Minibinder Variants Against the Circadian Clock Protein KaiB

Target, bacterial KaiB: MSAAAKTEKKTSSKSPAKNRKALSKPAKGEPAGEIWELKLYVAGQTPKSVTAFNNLKNLCEEHLKGIYKIEVIDLLKNPQLAKGDQILALPTLVRKLPVPIRKIIGDLSNTERVLVGLDLRVGK

Starting binder: PSELEKLFLELLKEAKDYEERGYIIALYWAIKEGVTAEKIKELKKEYPEYNTSFAERLVNFLQ

A model of the two together, with the target as the first chain:
Amino acid sequence: MSAAAKTEKKTSSKSPAKNRKALSKPAKGEPAGEIWELKLYVAGQTPKSVTAFNNLKNLCEEHLKGIYKIEVIDLLKNPQLAKGDQILALPTLVRKLPVPIRKIIGDLSNTERVLVGLDLRVGK
Amino acid sequence: PSELEKLFLELLKEAKDYEERGYIIALYWAIKEGVTAEKIKELKKEYPEYNTSFAERLVNFLQ
């Protein structure tokens, strides 16, 4: 008869998942955490819609890398989602955040106009 | 159905492609939420490439 008596040690431990939060000092009082919220309203998967998204994605990666999110809203699939943004043409880009709200109509192929409309470049 | 809804349904039947259908849907919601014919006319002046015959029918209806 073999006896394998085993002493157990109970230790409950938790590892604190702790990232070092190096708060870079903002130049202003509002802390970081502001993500640009962009909605792209489209009418199905048309060439204009694809062009608009690609242009938007490229612009955001160049100028807003890491601080944006894009929601694509297809009004053929979800027509009720046009409520509240007063969409008058498609495709249309709407910046919900940061305020104020900005709208830019078209396939976003004129990069300078989009940058000015999003307050990323001073326009004339 | 309202007169606006009757017009909207006619426009959807006349739409040539998905792009026109989506545009009509967007305009329907905008009008229901109070966008005026004047606002739509201002848009057409600023963006002449989006001048479509169904937008004119909606403007005429609203006036």

All structures and outcomes described here are computed predictions, plausible but unconfirmed by measurement.

1. Problem: What is the predicted binding consequence of p.Glu33Asp in the starting binder, our initial baseline? Solution: Improvement. The starting binder has no reliable placement on KaiB, whereas the variant docks with Asp33, on its second helix, hydrogen-bonded to the backbone of target Gly84. Aspartate keeps the negative charge but is one carbon shorter, which may suit the spacing here. This variant becomes the baseline.

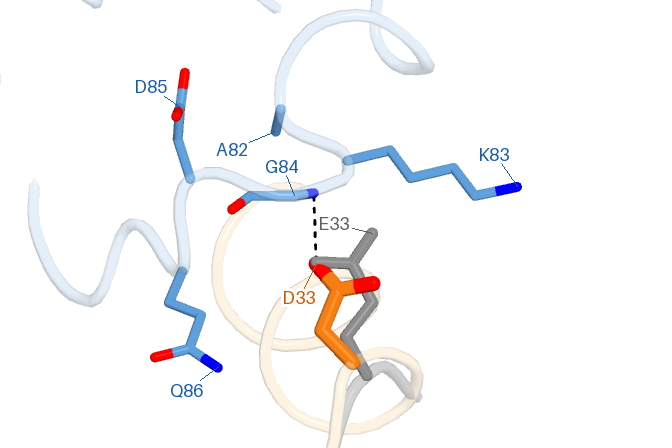
The p.Glu33Asp site, with the old side chain gray, the new one orange and target residues Ala82 to Gln86 blue. These views use one predicted model apiece and draw its polar contacts as dashes; a bond that most other predictions lack is treated as absent in the text.

2. Problem: Sort p.Glu19Ala with p.Ala30Ser into a predicted bin: stronger binder, weaker binder or no change. Solution: Weaker binder. On the second helix, binder Glu19 touches target Thr46 and forms a salt bridge with target Lys48; alanine only grazes target Ala43. Binder Ser30 keeps alanine's contact with target Gln86 and adds a hydrogen bond to the backbone of target Ile87. The lost charge pair may outweigh that gain, but this round cannot separate the mutations. Neither is kept.

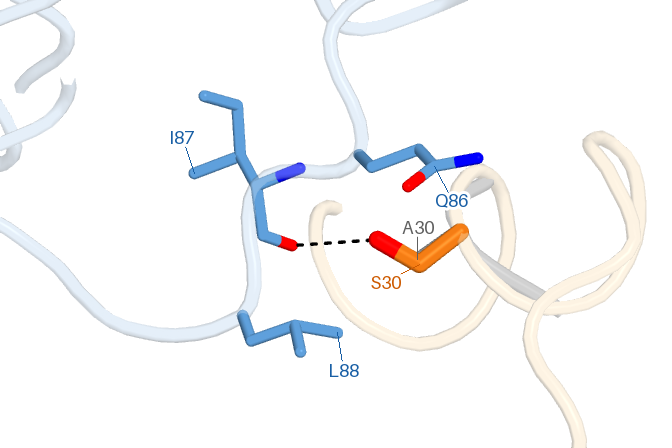
The p.Ala30Ser site beside target Gln86, Ile87 and Leu88.

3. Problem: Is p.Trp29Tyr expected to boost the binder's affinity? Solution: No, it is predicted to reduce binding sharply. Binder Trp29, on the second helix, lies against target Gln80, Ala82 and Lys83 and hydrogen-bonds to the backbone of target Pro79. With tyrosine, no dependable complex emerges. Its smaller ring probably cannot supply both the broad surface and the well-placed donor of the indole. Tryptophan stays.

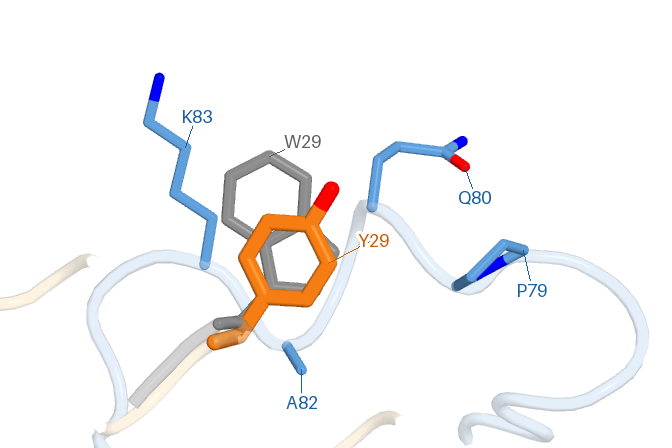
The p.Trp29Tyr variant laid onto the baseline pose, with target Pro79, Gln80, Ala82 and Lys83.

4. Problem: I'm deciding whether to order p.Glu19Gln with p.Asp33Phe. Is it predicted to bind better or worse than the baseline? Solution: Far worse. The variant has no convincing placement. Glutamine removes the charge that binder Glu19 pairs with target Lys48, while phenylalanine's ring cannot reproduce the hydrogen bond to target Gly84. Either loss could be responsible, and the baseline stands.

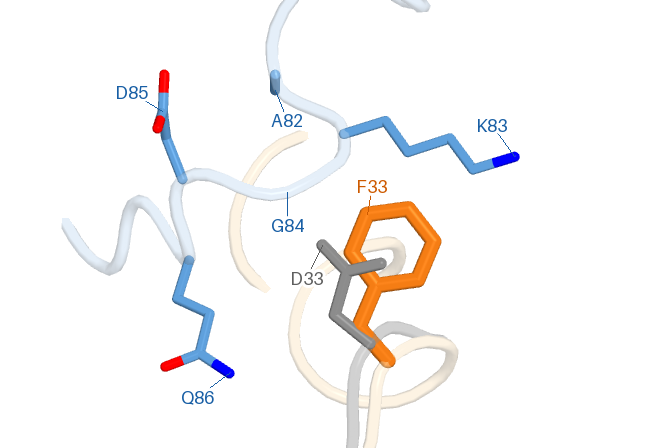
The p.Asp33Phe mutation overlaid on the baseline pose, near target Ala82 to Gln86.

5. Problem: Report the expected binding outcome of p.Leu43Phe with p.Tyr47His. Solution: Likely much improved relative to the baseline. On the binder's third helix, Leu43 reaches only target Leu88, whereas Phe43 also meets target Ala89 and Ile105. Binder loop residue 47 touches target Ile105 as either tyrosine or histidine, and binder Val35 loses contact with target Leu88. Fuller coverage of this hydrophobic patch by an aromatic ring is a plausible explanation, though neither mutation is tested alone. Both enter the baseline.

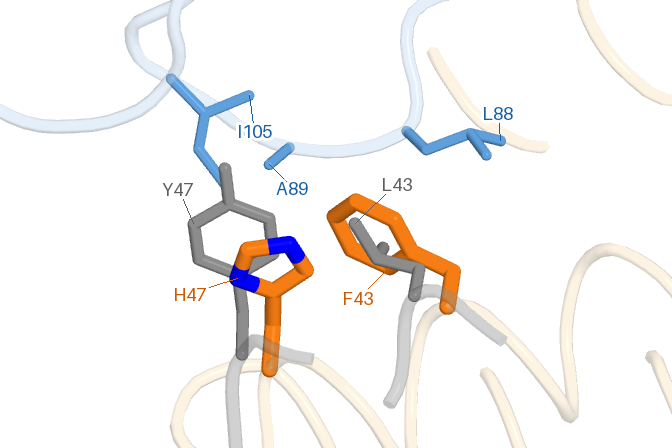
The p.Leu43Phe and p.Tyr47His sites with target Leu88, Ala89 and Ile105.

6. Problem: What happens to binding if we go with p.Glu19Tyr and p.Ala30Asp? Solution: It is predicted to get much weaker. In the baseline, binder Glu19 brushes target Ala43, Thr46 and Lys48, and binder Ala30 sits against target Gln86. The variant cannot be placed reliably. Aspartate may force a charge into tight quarters, or tyrosine may be a bulky, neutral misfit beside the lysine. Both are dropped.

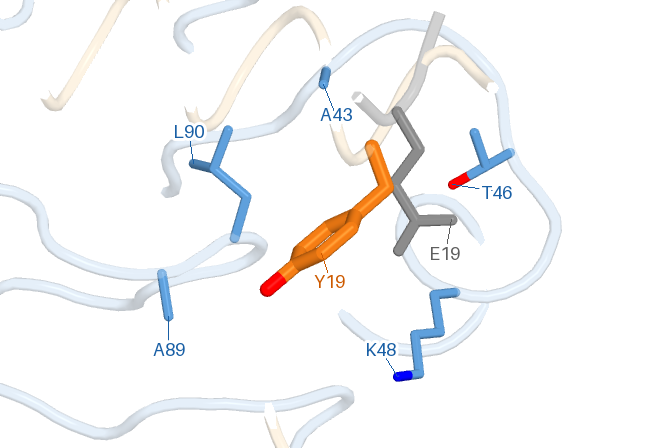
The p.Glu19Tyr site among target Ala43, Thr46, Lys48, Ala89 and Leu90.

7. Problem: Briefly describe the predicted binding consequence of p.Asp33Glu. Solution: Steep decline. Both side chains rest against target Lys83 and hydrogen-bond to the backbone of target Gly84, so the contacts do not explain the difference. The longer, more flexible glutamate may pay more to hold the same arrangement. The result agrees with round 1, and aspartate stays.

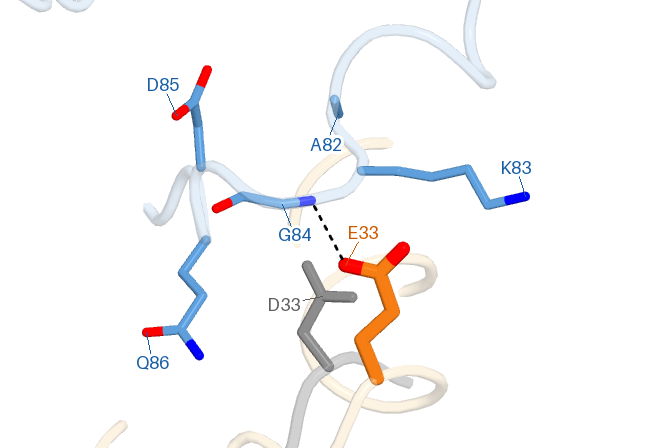
The p.Asp33Glu site alongside target Ala82 to Gln86.

8. Problem: Does p.Tyr18Leu with p.Val35Ile belong under stronger binder, weaker binder or no change? Solution: Weaker binder, by prediction. Binder residue 18, on the second helix, keeps its contact with target Leu76. In the binder's loop, Ile35 retains valine's contact with target Gln86 and adds target Leu88, while binder Glu19 settles against target Lys48. These added contacts leave the decline unexplained, and the baseline is unchanged.

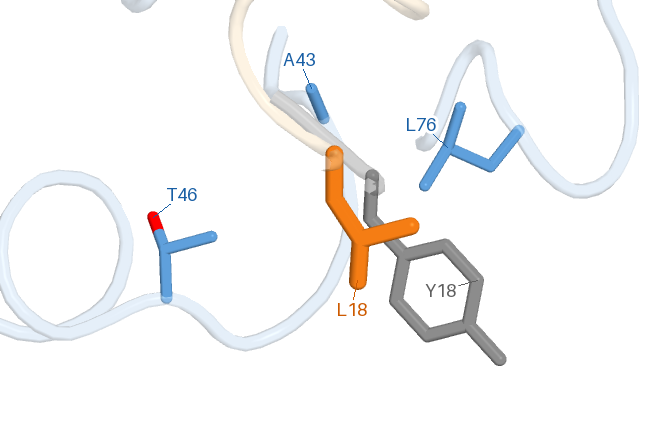
The p.Tyr18Leu site with target Ala43, Thr46 and Leu76.

9. Problem: Could p.Ile25Met with p.Asp33Glu raise the modelled affinity? Solution: No, the pair is predicted to lower it greatly. Binder Ile25, on the second helix, nestles against target Leu75 and Pro79, and binder Asp33 engages target Lys83 and Gly84; the variant has no trustworthy docking. Glutamate alone is very costly in round 7, so methionine's share cannot be judged. Neither is adopted.

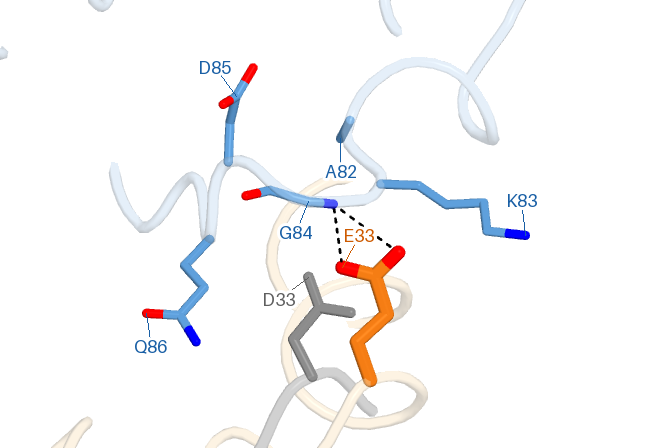
The p.Asp33Glu mutation of this pair, with target Ala82 to Gln86.

10. Problem: Before I order p.Arg21His with p.Asp33Tyr, should I expect better or worse binding than the baseline? Solution: Expect far worse. Binder Arg21, on the second helix, leans on target Leu76 in the baseline, but the variant's position is uncertain. As in round 4, an aromatic ring replaces the small aspartate beside target Lys83 and Gly84. Crowding there is plausible, although both rounds include another mutation. The baseline holds.

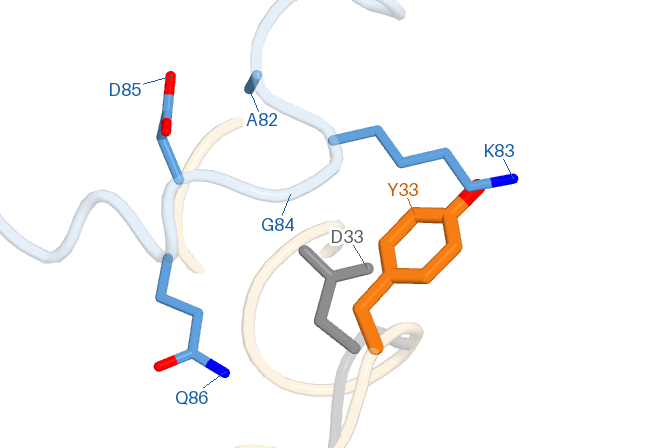
The p.Asp33Tyr mutation superimposed on the baseline pose, beside target Ala82 to Gln86.

11. Problem: State the expected outcome of p.Trp29Phe with p.Phe43His. Solution: Binding is predicted to be severely impaired relative to the baseline. The binder shifts on KaiB. Its residue 29 leaves target Pro79, Gln80, Ala82 and Lys83 for target Ala89 and Leu90. Its residue 43 abandons target Leu88, Ala89 and Ile105 to touch target Leu76 and hydrogen-bond to that backbone. Binder Tyr23 and Leu27 lose their packing against target Ala89 and Leu88, respectively. Removing the indole donor and making the other ring polar may undermine both anchors. The pair is discarded.

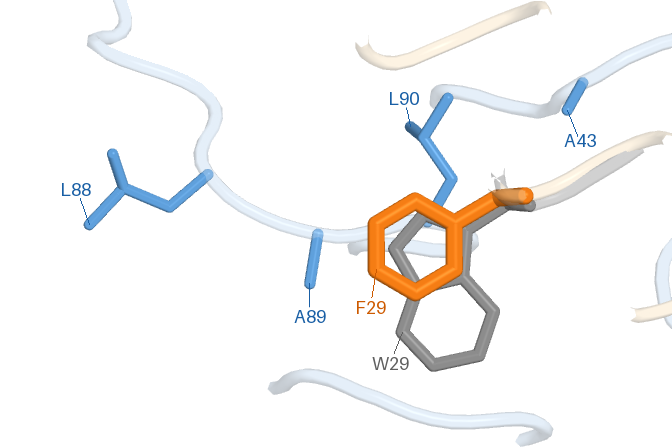
The p.Trp29Phe site, with the old binder laid onto the new pose near target Ala43, Leu88, Ala89 and Leu90.

12. Problem: What happens to binding with p.Ala26Phe and p.Leu27Thr? Solution: It is modelled as weaker. On the second helix, binder Ala26 touches target Ile87, and phenylalanine extends to target Leu75, Leu88, Ala89 and Leu90 too. Binder Thr27 gives up leucine's contact with target Leu88 and merely skims target Ile87. Binder Val35 regains target Leu88, but binder Arg21 and Ile25 lose target Leu76 and Leu75, respectively, and binder Trp29 loses its hydrogen bond. The large ring may wedge the helix away, though the smaller, polar threonine could also contribute. Neither is retained.

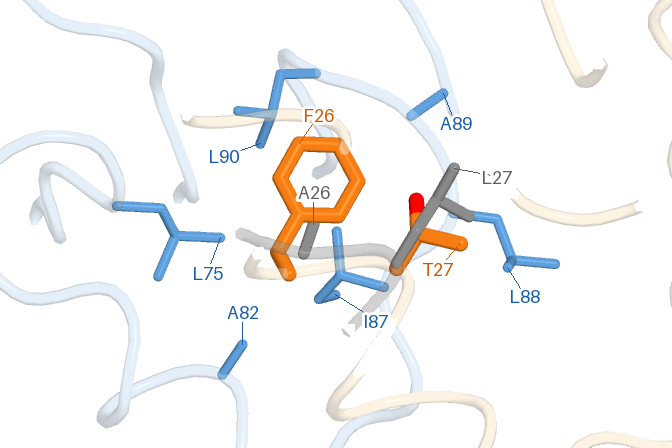
The p.Ala26Phe and p.Leu27Thr sites with target Leu75, Ala82 and Ile87 to Leu90.

13. Problem: In a word or two, what binding effect is predicted for p.Arg21Ile? Solution: Essentially none. Isoleucine meets target Leu76 just as arginine does, suggesting that this contact relies on a stretch of hydrocarbon more than on charge. The baseline keeps arginine.

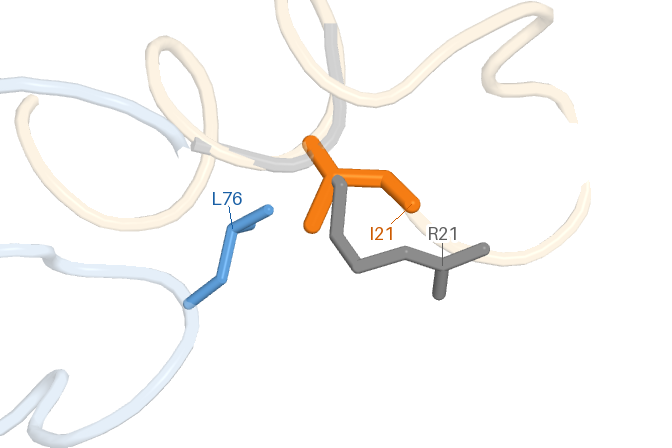
The p.Arg21Ile site next to target Leu76.

14. Problem: Classify p.Phe43Trp with p.His47Ile as a stronger binder, a weaker binder or no change. Solution: A much weaker binder is predicted. In the baseline, binder Phe43 covers target Leu88, Ala89 and Ile105, and binder His47 also touches that isoleucine. The variant finds no secure placement. Tryptophan may be too large, or branched isoleucine may suit the binder's loop poorly. Both are set aside.

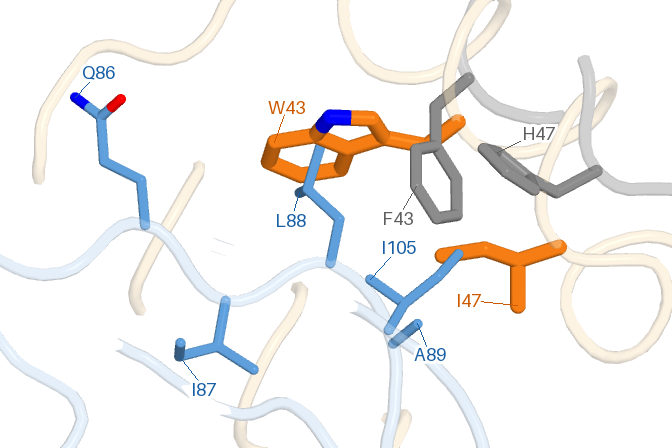
The p.Phe43Trp and p.His47Ile variant laid onto the baseline pose, with target Gln86 to Ala89 and Ile105.

15. Problem: Could p.Asp33Ser strengthen the predicted binding? Solution: No, it is expected to reduce it. Serine makes only glancing contact with target Lys83, Gly84 and Gln86, without aspartate's backbone hydrogen bond. It is probably small enough to fit but too short to engage this target loop well. Aspartate remains.

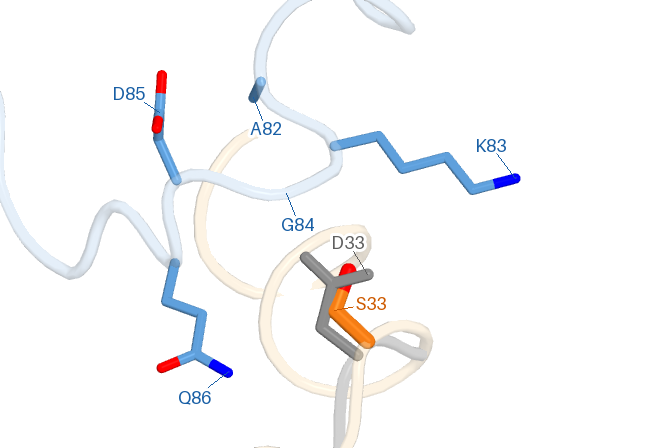
The p.Asp33Ser site facing target Ala82 to Gln86.

16. Problem: I'm considering ordering p.Tyr18Gln. Is it expected to bind better or worse than the baseline? Solution: Neither; the prediction is about the same. Glutamine preserves the contact with target Leu76, although binder Arg21 loses its own contact there. An aromatic ring therefore seems dispensable at binder position 18. The baseline keeps tyrosine.

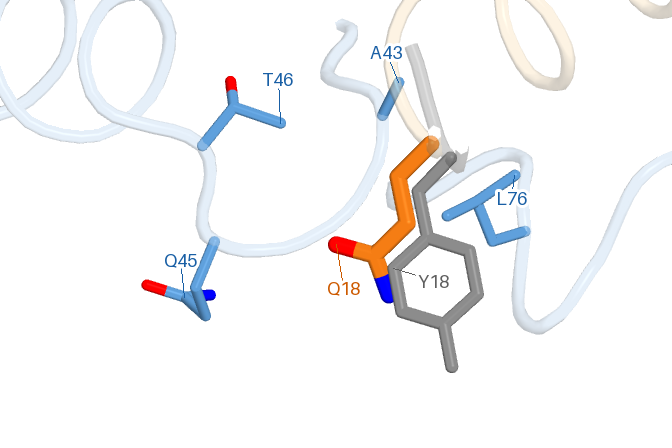
The p.Tyr18Gln site with target Ala43, Gln45, Thr46 and Leu76.

17. Problem: Give the expected binding outcome of p.Tyr23Leu. Solution: Likely improved relative to the baseline. Binder Tyr23, on the second helix, touches target Leu88 and Ala89 and hydrogen-bonds to the former's backbone. Leucine retains only the contact with target Ala89, so the contacts do not account for the gain. A more compact nonpolar side chain may simply fit more comfortably. This variant becomes the baseline.

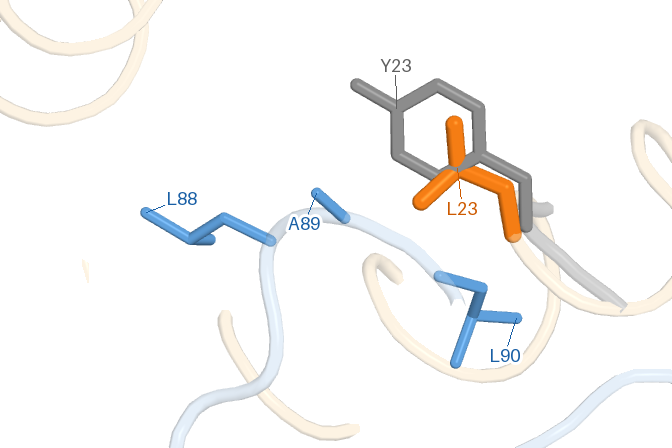
The p.Tyr23Leu site beside target Leu88, Ala89 and Leu90.

18. Problem: What happens to binding if we choose p.Ala26Lys? Solution: It is predicted to weaken drastically. The methyl group of binder Ala26 tucks against target Ile87, and with lysine no credible complex forms. A long, charged side chain probably lacks both room and a partner in this hydrophobic spot. Alanine stays.

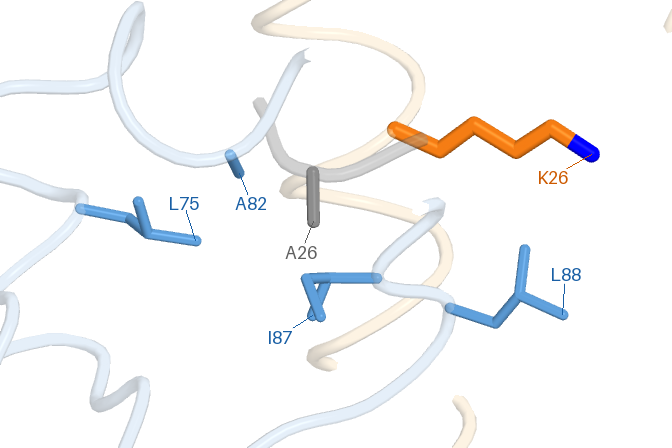
The p.Ala26Lys site among target Leu75, Ala82, Ile87 and Leu88.

The best design overall is the round 17 variant, carrying p.Tyr23Leu, p.Glu33Asp, p.Leu43Phe and p.Tyr47His. It is predicted to bind far better than the starting binder, with a confidently modelled interface.

Final binder: PSELEKLFLELLKEAKDYEERGLIIALYWAIKDGVTAEKIKEFKKEHPEYNTSFAERLVNFLQ

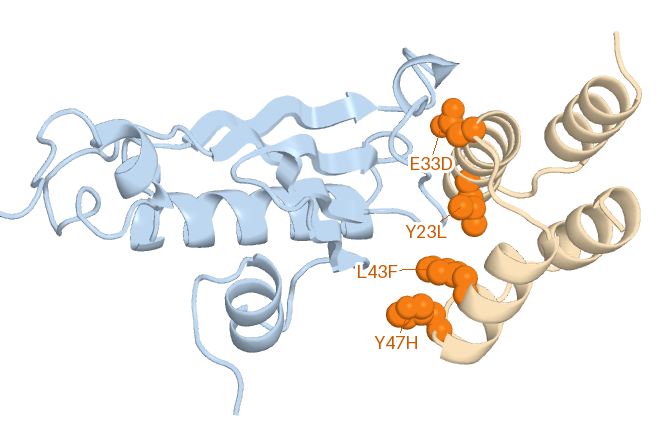
The whole final complex, with KaiB pale blue, the binder pale orange and side chains that differ from the start as orange spheres.

For KaiB, the predictions favor a binder helix laid along the target surface from Leu75 to Ala89. They favor tryptophan at binder position 29 and aspartate at 33, hydrogen-bonded to the backbones of target Pro79 and Gly84, respectively. Even the conservative swaps to tyrosine and glutamate are very costly. Against target Leu88, Ala89 and Ile105, they favor binder Phe43 together with His47, and leucine over tyrosine at binder position 23. Binder Tyr50, never varied, also covers this patch and hydrogen-bonds to the backbone of target Gly106.

The best model keeps small side chains at binder positions 26 and 30, nonpolar ones at 25, 27 and 35, and binder Glu19 paired with target Lys48, although most evidence for these comes from paired mutations. Binder positions 18 and 21, beside target Leu76, tolerate glutamine and isoleucine, respectively. The predictions argue against lysine at binder position 26 and serine at 33 and, less directly, against aromatic rings at either position, aspartate at 30, and histidine or tryptophan at 43.